# Designing a minibinder against an archaeal RNA-binding protein

A surface rich in arginine and lysine, with nonpolar side chains scattered among them, poses a mixed chemical problem: a partner has to cover the greasy spots without stranding charges or backbone polar groups away from water. The target here was such a protein, an RNA-binding protein from Archaea, possibly a single domain of it. The binder was a 63-residue miniprotein.

Target sequence: MRGARKMRIARRMASQSPTIRIGKAGITQGLVDEVSKQLDKRRVVKLRVLKSFLAEKTVEDVAADLARKTGSTLVEVRGHTFVLYRRRRLARRSK

Starting design: DENEDEEEVLFTLTPISEKTGRRVRRYFYVRESIVRRIERESESFLAGLLDYLHDNYPGFLEQ

Here is the predicted structure of the unmutated complex.
């Protein structure tokens, strides 16, 4: 019973995420701002590292760096793509 | 079965272990009633699921 019932839901939802591409320019401030904006709207962003940039860095390095720069959590790495997540808690704390 | 009313849904994620730097597959069960609630109430199911995990299992996403 248990364990049989589920890859279906996760796979289906992941396939509908928008994909932002990271190319030769790498992680620019413009990219960080765009990813952060999408995280504010959707809390989840999927990114793909183009092969031209992978000659210099691994997907794992790129994902960790972008997660740090956006204050988000790296939750999924598959092939040359990864997914970031950022929860917005009680945003009102500040003024 | 067992006249049980709890069914679970299995999810998998493949984060990166900060300890080894390598991809690690993790598996988690969520009760079906909770899954249905997330489907009903969240604009994005994945975001809603991750919100649930963050709120109820905070160490799970820290790797």
């Amino acid at each position: 019973m248990r364990g049989a019932r589920k890859m279906r839901i996760a796979r289906r939802m992941a396939s509908q995420s928008p994909t932002i591409r990271i190319g030769k320019a790498g992680i620019t401030q413009g990219l960080v701002d765009e990813v952060s904006k999408q995280l504010d709207k959707r809390r989840v962003v999927k990114l793909r590292v183009l092969k031209s940039f992978l000659a210099e860095k691994t997907v794992e390095d790129v994902a960790a760096d972008l997660a740090r720069k956006t204050g988000s959590t790296l939750v999924e790495v598959r092939g040359h793509t990864f997914v970031l997540y950022r929860r917005r808690r009680l945003a009102r704390r500040s003024k | 079965d067992e006249n049980e009313d709890e069914e679970e849904v299995l999810f998998t994620l493949t984060p990166i272990s900060e300890k080894t730097g390598r991809r690690v597959r993790r598996y988690f069960y969520v009760r079906e009633s909770i899954v249905r609630r997330i489907e009903r109430e969240s604009e994005s199911f994945l975001a809603g699921l991750l919100d649930y995990l963050h709120d109820n299992y905070p160490g799970f996403l820290e790797q």

All structures and outcomes below came from computation, and no binding was measured. Each variant was made from the running best and compared with it, beginning with the starting design.

## 1. His54Phe

His54Phe left the modelled interface about level. In the binder's second helix, histidine had rested against target Arg87. Phenylalanine kept that contact and also reached target Tyr85, but the extra packing brought no clear gain, and the change was not kept.

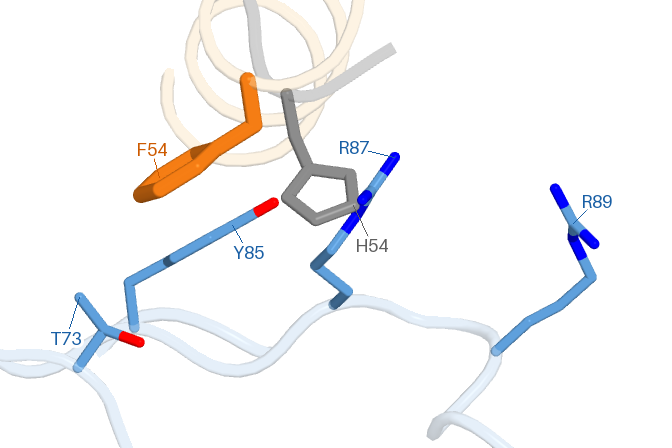
His54Phe near target Tyr85 and Arg87, with the old side chain in gray, the new one in orange and target residues in blue. Only one of the repeated predictions is pictured each time, with dashes for its possible hydrogen bonds; the text follows the consensus of the predictions, so the two can differ.

## 2. Thr14Ile

Thr14Ile was predicted to bind worse. This binder loop residue made backbone hydrogen bonds with Glu76 and Val77 on a target strand. Isoleucine preserved them and packed on Glu76, but the pose moved. A larger, wholly nonpolar side chain may have been a poor neighbour for the carboxylate.

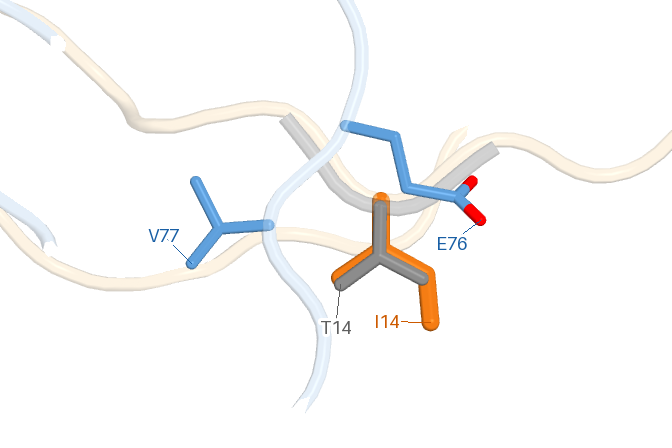
Thr14Ile beside target Glu76 and Val77.

## 3. Arg23Tyr

With Arg23Tyr, the modelled interface deteriorated. From a binder loop, arginine had formed a salt bridge with target Glu60, packed on Val77 and hydrogen-bonded to the Gly79 backbone. Tyrosine touched Val77 and hydrogen-bonded to Glu60 in a shifted pose, but lost the charge pairing and the link to Gly79. A neutral hydroxyl apparently could not replace the guanidinium group.

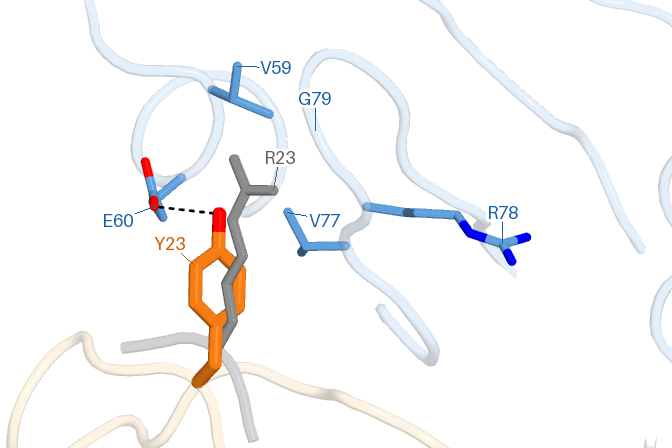
Arg23Tyr with target Glu60, Val77 and Gly79.

## 4. Leu13Gln

Leu13Gln was far inferior by the score. Leucine, in the binder's first strand, had only grazed target Val75 and Glu76, yet the glutamine variant could not be placed reliably on the target. Such light contacts did not explain the loss. Perhaps leucine supported the binder's fold or the adjoining loop in a way that a polar amide could not.

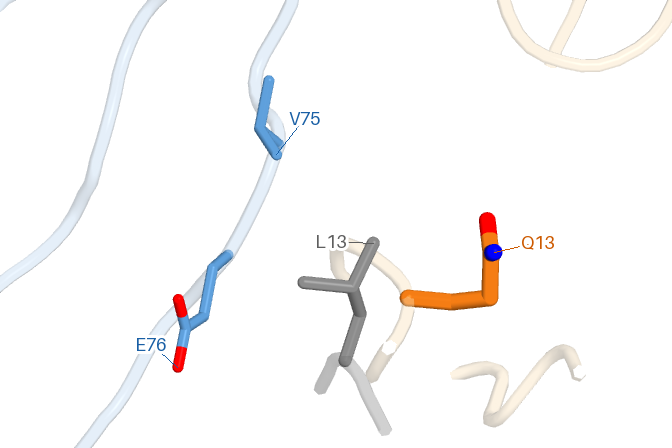
Leu13Gln near target Val75 and Glu76.

## 5. Thr14Trp

Thr14Trp was expected to be a weaker binder. The backbone pairing with target Val77 survived, but the bond to Glu76 did not. Binder Arg23 also lost its salt bridge with target Glu60 and exchanged its backbone partner Gly79 for Val77. A new salt bridge from binder Glu8 to target Lys6 did not compensate. Together with the isoleucine result, this suggested that extra nonpolar bulk suited position 14 poorly.

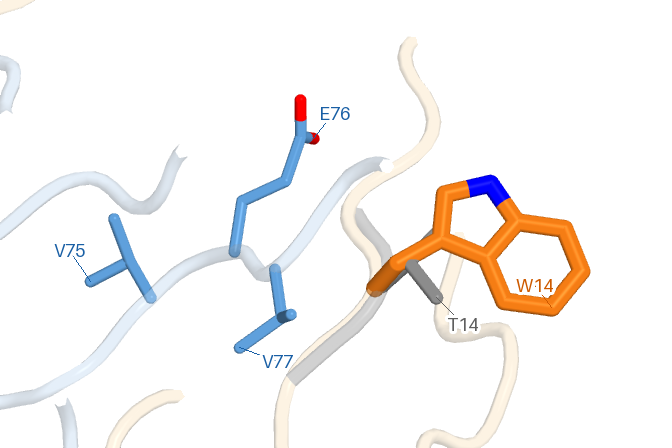
Thr14Trp alongside target Val75, Glu76 and Val77.

## 6. Leu46Phe

Leu46Phe was predicted to bind about as well as the running best. Leucine, in the binder's second helix, had packed on target Met13 and Val44. The ring retained these and extended to Ser15 and Val83. The patch seemed to accept either hydrophobe without rewarding size, and leucine stayed.

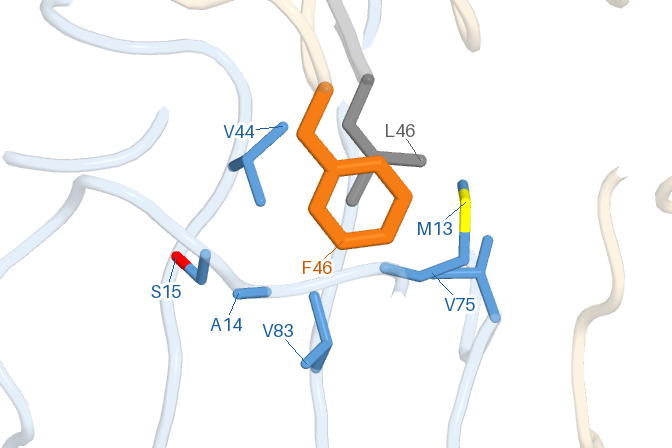
Leu46Phe among target Met13, Ser15, Val44 and Val83.

## 7. Leu10Gln

By the score, Leu10Gln made no real difference. Leucine, in the binder's first strand, had lightly brushed target Lys6 and Met7. In a shifted pose, glutamine packed on Lys6 and paired its backbone with those of Arg5 and Met7, while binder Glu39 and Phe45 picked up target Arg12. These added contacts yielded no net benefit, and the change was dropped.

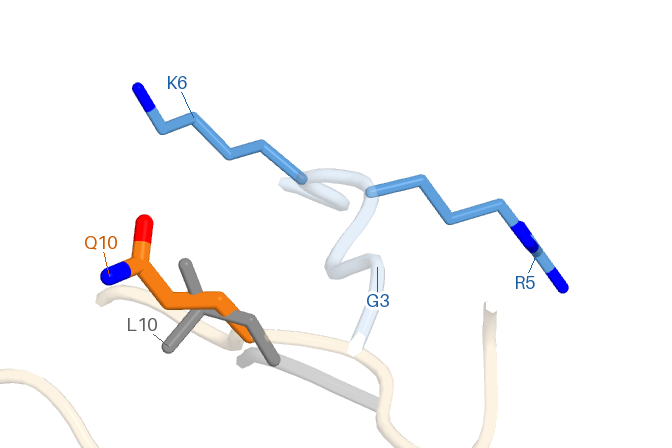
Leu10Gln next to target Arg5 and Lys6.

## 8. Pro15Phe

Pro15Phe proved inferior by the score. Both residues packed on target Val75 from the binder loop, and neighbouring Thr14 even gained a backbone-to-backbone hydrogen bond with target Glu76. The contacts offered no explanation, though proline's ring may have helped hold the loop in shape.

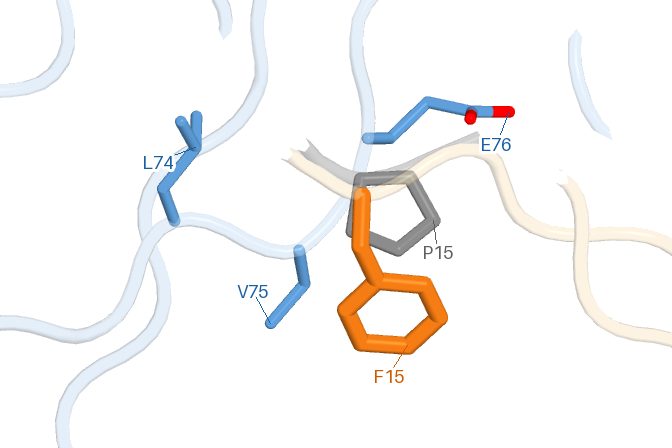
Pro15Phe by target Leu74, Val75 and Glu76.

## 9. Leu13Ile

The modelled interface held steady with Leu13Ile. Isoleucine packed on target Val75, which leucine had only skimmed. Set against the glutamine result, this suggested that hydrophobic character mattered more than exact shape at this strand position. Leucine was retained.

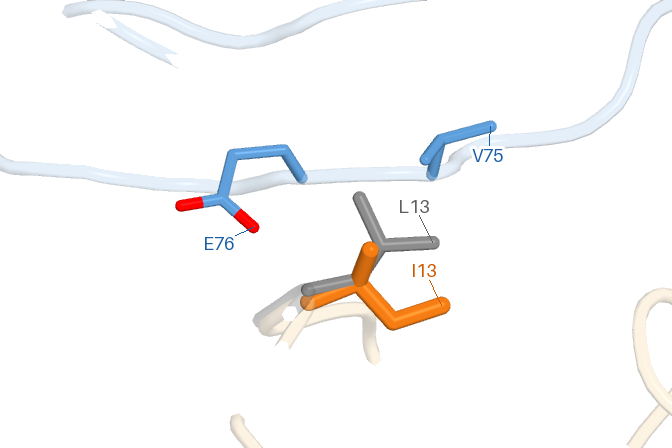
Leu13Ile near target Val75 and Glu76.

## 10. Leu61Trp

Leu61Trp was expected to be neither a stronger nor a weaker binder. In the binder's C-terminal loop, leucine had lain against target Tyr85, whereas tryptophan lay against Thr73 and Val75. One nonpolar contact area seemed simply to replace another, and the running best stood.

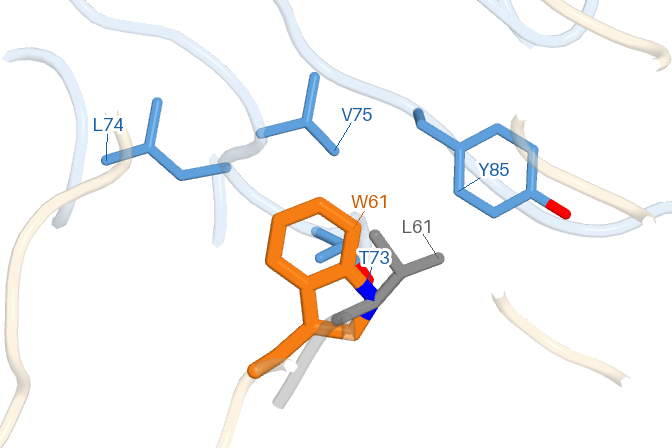
Leu61Trp with target Thr73, Val75 and Tyr85.

## 11. Leu10Ile

Leu10Ile came out roughly even by the score and was not adopted. In place of leucine's faint contacts, isoleucine packed on target Ala4 and made backbone hydrogen bonds with Arg5 and Met7. Glutamine had made the same bonds, so side-chain identity appeared to count for little here.

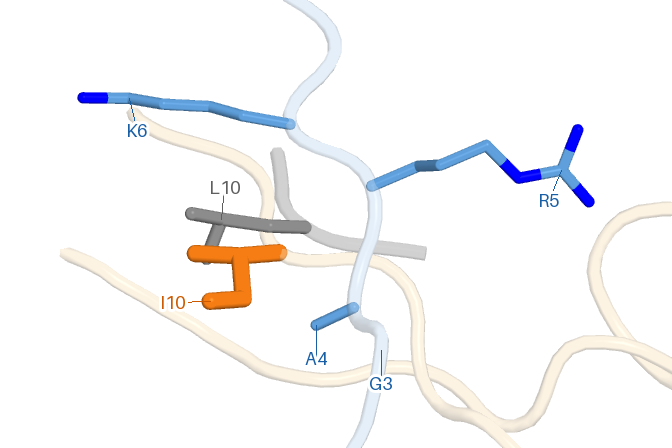
Leu10Ile beside target Ala4, Arg5 and Lys6.

## 12. Phe45Tyr

Phe45Tyr was predicted to bind worse. Neither residue, in the binder's second helix, held a persistent contact with the target, so the contacts left the result unexplained. The added hydroxyl may have been awkward in nonpolar surroundings.

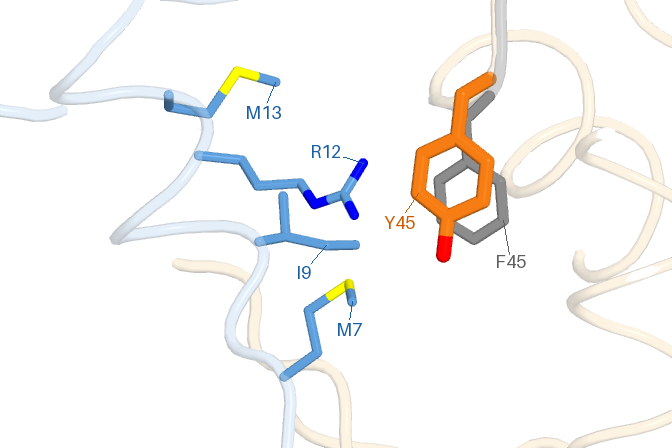
Phe45Tyr near target Met7, Ile9, Arg12 and Met13.

## 13. Leu50Thr

The modelled interface deteriorated sharply with Leu50Thr. Leucine had reached from the binder's second helix to Val75 and Tyr85 on the target's strands, and with threonine no dependable binding pose emerged. Shorter, polar and less suited to a helix, threonine probably could not cover this hydrophobic patch.

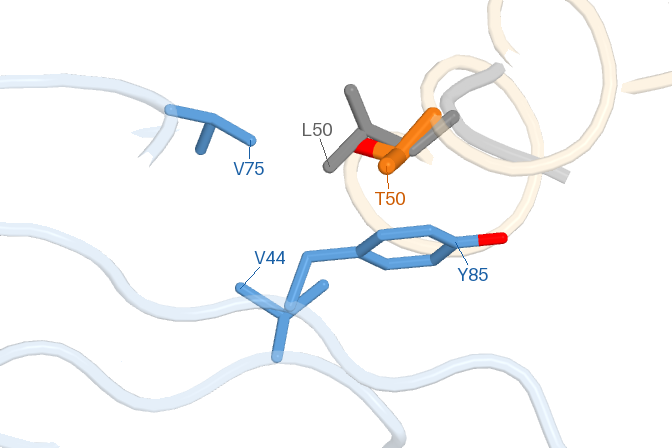
Leu50Thr, laid onto the earlier design's pose, with target Val44, Val75 and Tyr85.

## 14. Leu50Val

Leu50Val was inferior by the score. Valine still touched target Tyr85 but lost Val75. The pose shifted, with binder Leu10 pairing with the target Met7 backbone and binder Leu46 reaching target Val83. Valine resembles threonine in shape, so its milder penalty suggested that position 50 needed nonpolar character as well as leucine's reach or helix preference.

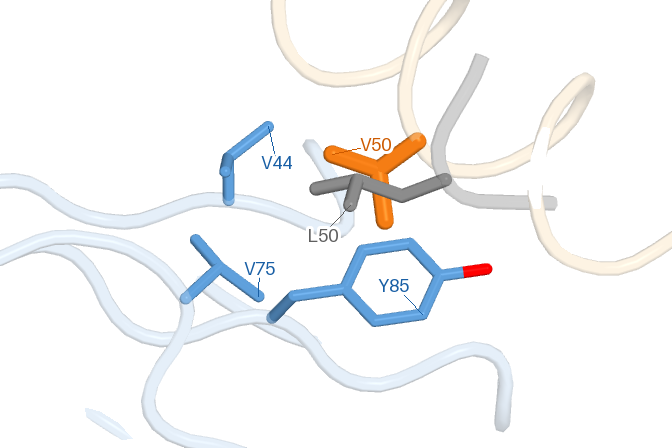
Leu50Val facing target Val44, Val75 and Tyr85.

## 15. Leu61Ala

Leu61Ala was predicted to bind better and became the running best. Alanine gave up leucine's packing on target Tyr85 and made no lasting contact itself. However, binder His54 now packed on Tyr85, and binder Phe60 on target Val75 and Tyr85. Trimming the loop residue plausibly made room for these neighbours, which bulky tryptophan would not have done.

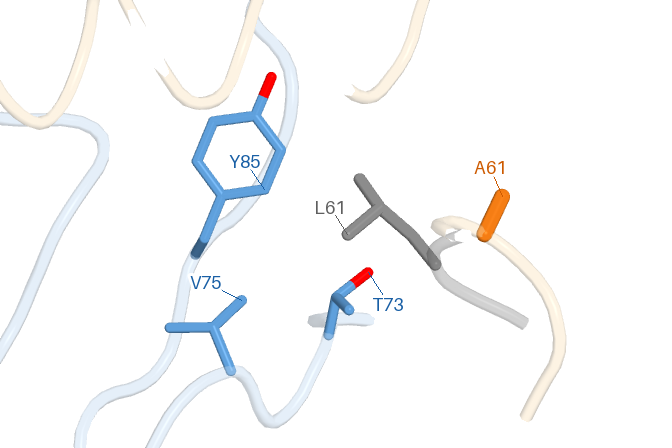
Leu61Ala near target Thr73, Val75 and Tyr85.

## 16. Asp51Asn

Asp51Asn, made on the Leu61Ala design, was expected to be a weaker binder. Aspartate, in the binder's second helix, had formed a salt bridge with target Arg43 and a hydrogen bond with Tyr85, packing against both. Asparagine made only a hydrogen bond to target Arg87. Since the side chains are similar in size, the lost negative charge was the likely cause.

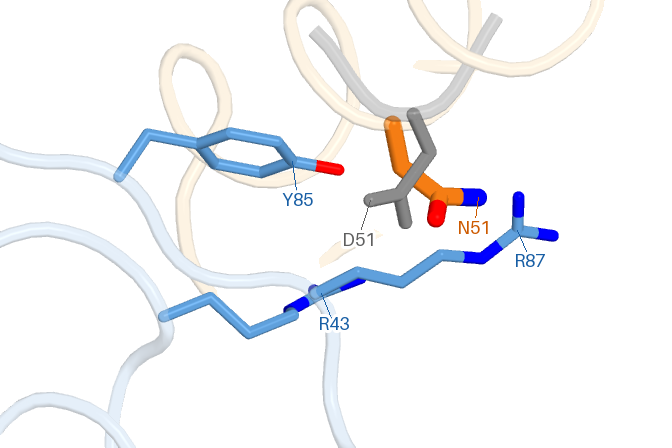
Asp51Asn among target Arg43, Tyr85 and Arg87.

## 17. Ala47Val

With Ala47Val, the modelled interface improved, and this variant became the running best, carrying Leu61Ala with it. Both alanine and valine packed on target Arg43 from the binder's second helix, but the pose shifted. Binder Val9 gained packing on target Arg5, Leu10 a backbone pairing with the same residue, and Phe11 packing on target Met7. The larger side chain may have fitted better against the arginine's aliphatic stem and reseated the binder, although the link to those strand contacts was uncertain.

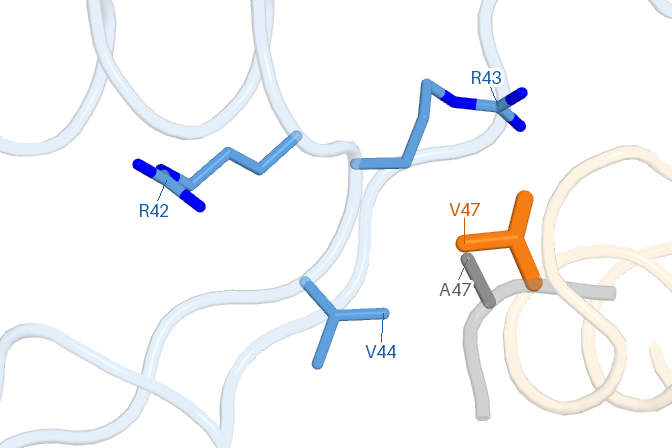
Ala47Val against target Arg42, Arg43 and Val44.

## 18. Leu10Pro

Leu10Pro was inferior by the score. In the running best, binder Leu10 paired with the backbones of target Arg5 and Met7 and packed on Lys6. Proline held none of these contacts, and as the pose moved, binder Val9, Phe11 and Leu13 lost their packing on target Arg5, Met7 and Ile9, respectively. New contacts from binder Phe45 to target Ile9 and binder Val47 to target Val44 did not make up for this. Unlike glutamine and isoleucine, proline lacks a backbone NH, which probably disrupted the pairing.

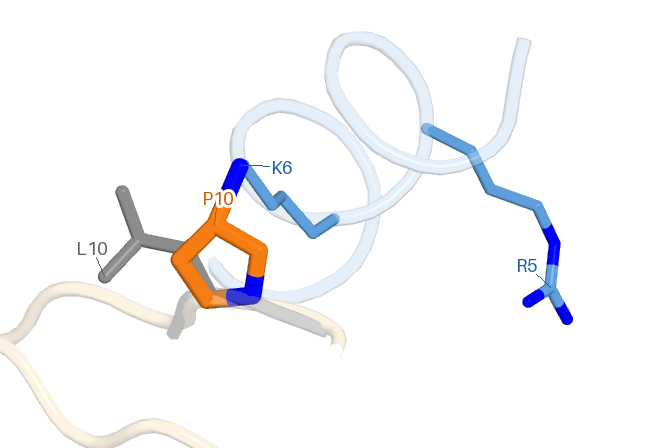
Leu10Pro next to target Arg5 and Lys6.

## 19. Asp51His

Asp51His was predicted to bind far worse. In the running best, aspartate formed salt bridges with target Arg43 and Arg87 and hydrogen-bonded to Tyr85. Histidine packed against these residues and kept a hydrogen bond to Tyr85, but the salt bridges vanished, as did binder Leu46's contact with target Val44. Like asparagine, it lacked the negative charge, and its greater bulk may have deepened the penalty.

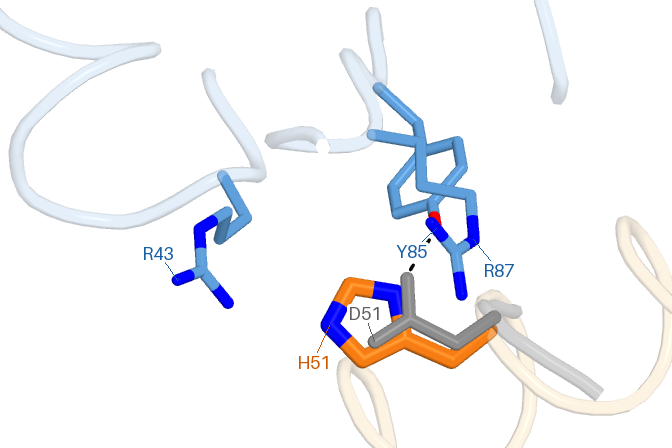
Asp51His with target Arg43, Tyr85 and Arg87.

## The final design

The best design overall was Ala47Val/Leu61Ala. It was far superior to the starting design by the score, and its interface was modelled with confidence.

Final sequence: DENEDEEEVLFTLTPISEKTGRRVRRYFYVRESIVRRIERESESFLVGLLDYLHDNYPGFAEQ

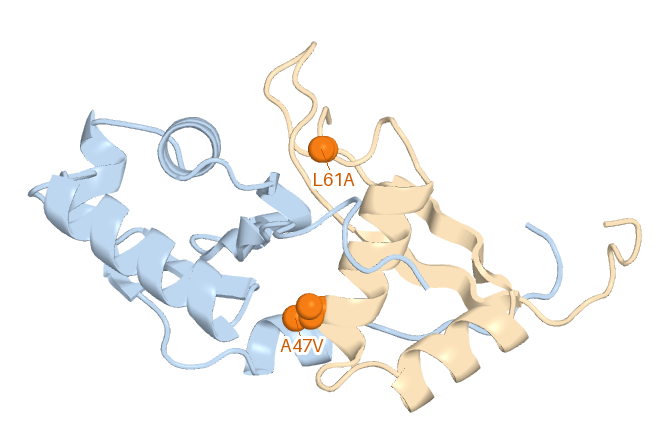
The whole final complex, with the target in pale blue, the binder in pale orange and the side chains that differ from the start as orange spheres.

## What this target wants from a binder

The predictions favored specific charge pairs around a hydrophobic centre. Binder position 51 needed its carboxylate between target Arg43 and Arg87, and position 23 did better with arginine facing target Glu60. In the centre, binder Leu50 lay on target Tyr85, with Leu46 covering target Met13 and Val44 and Phe60 covering target Val75 and Tyr85. Valine was preferred to alanine at position 47, and a small residue at 61 appeared to let its neighbours pack.

Backbone pairing carried the rest. The models favored keeping binder Thr14 and Pro15 along the target strand around Val75 to Val77, a hydrophobe at position 13, and a residue with a backbone NH at position 10 to pair with the target's N-terminal loop.

They disfavored removing the charge at binder positions 23 or 51, polar residues at 13 or 50, a shorter side chain at 50, added bulk at 14 or 15, tyrosine at 45 and proline at 10. Larger aromatic residues at 46, 54 and 61 touched more of the target with no predicted gain, so extra contacts alone were a poor guide.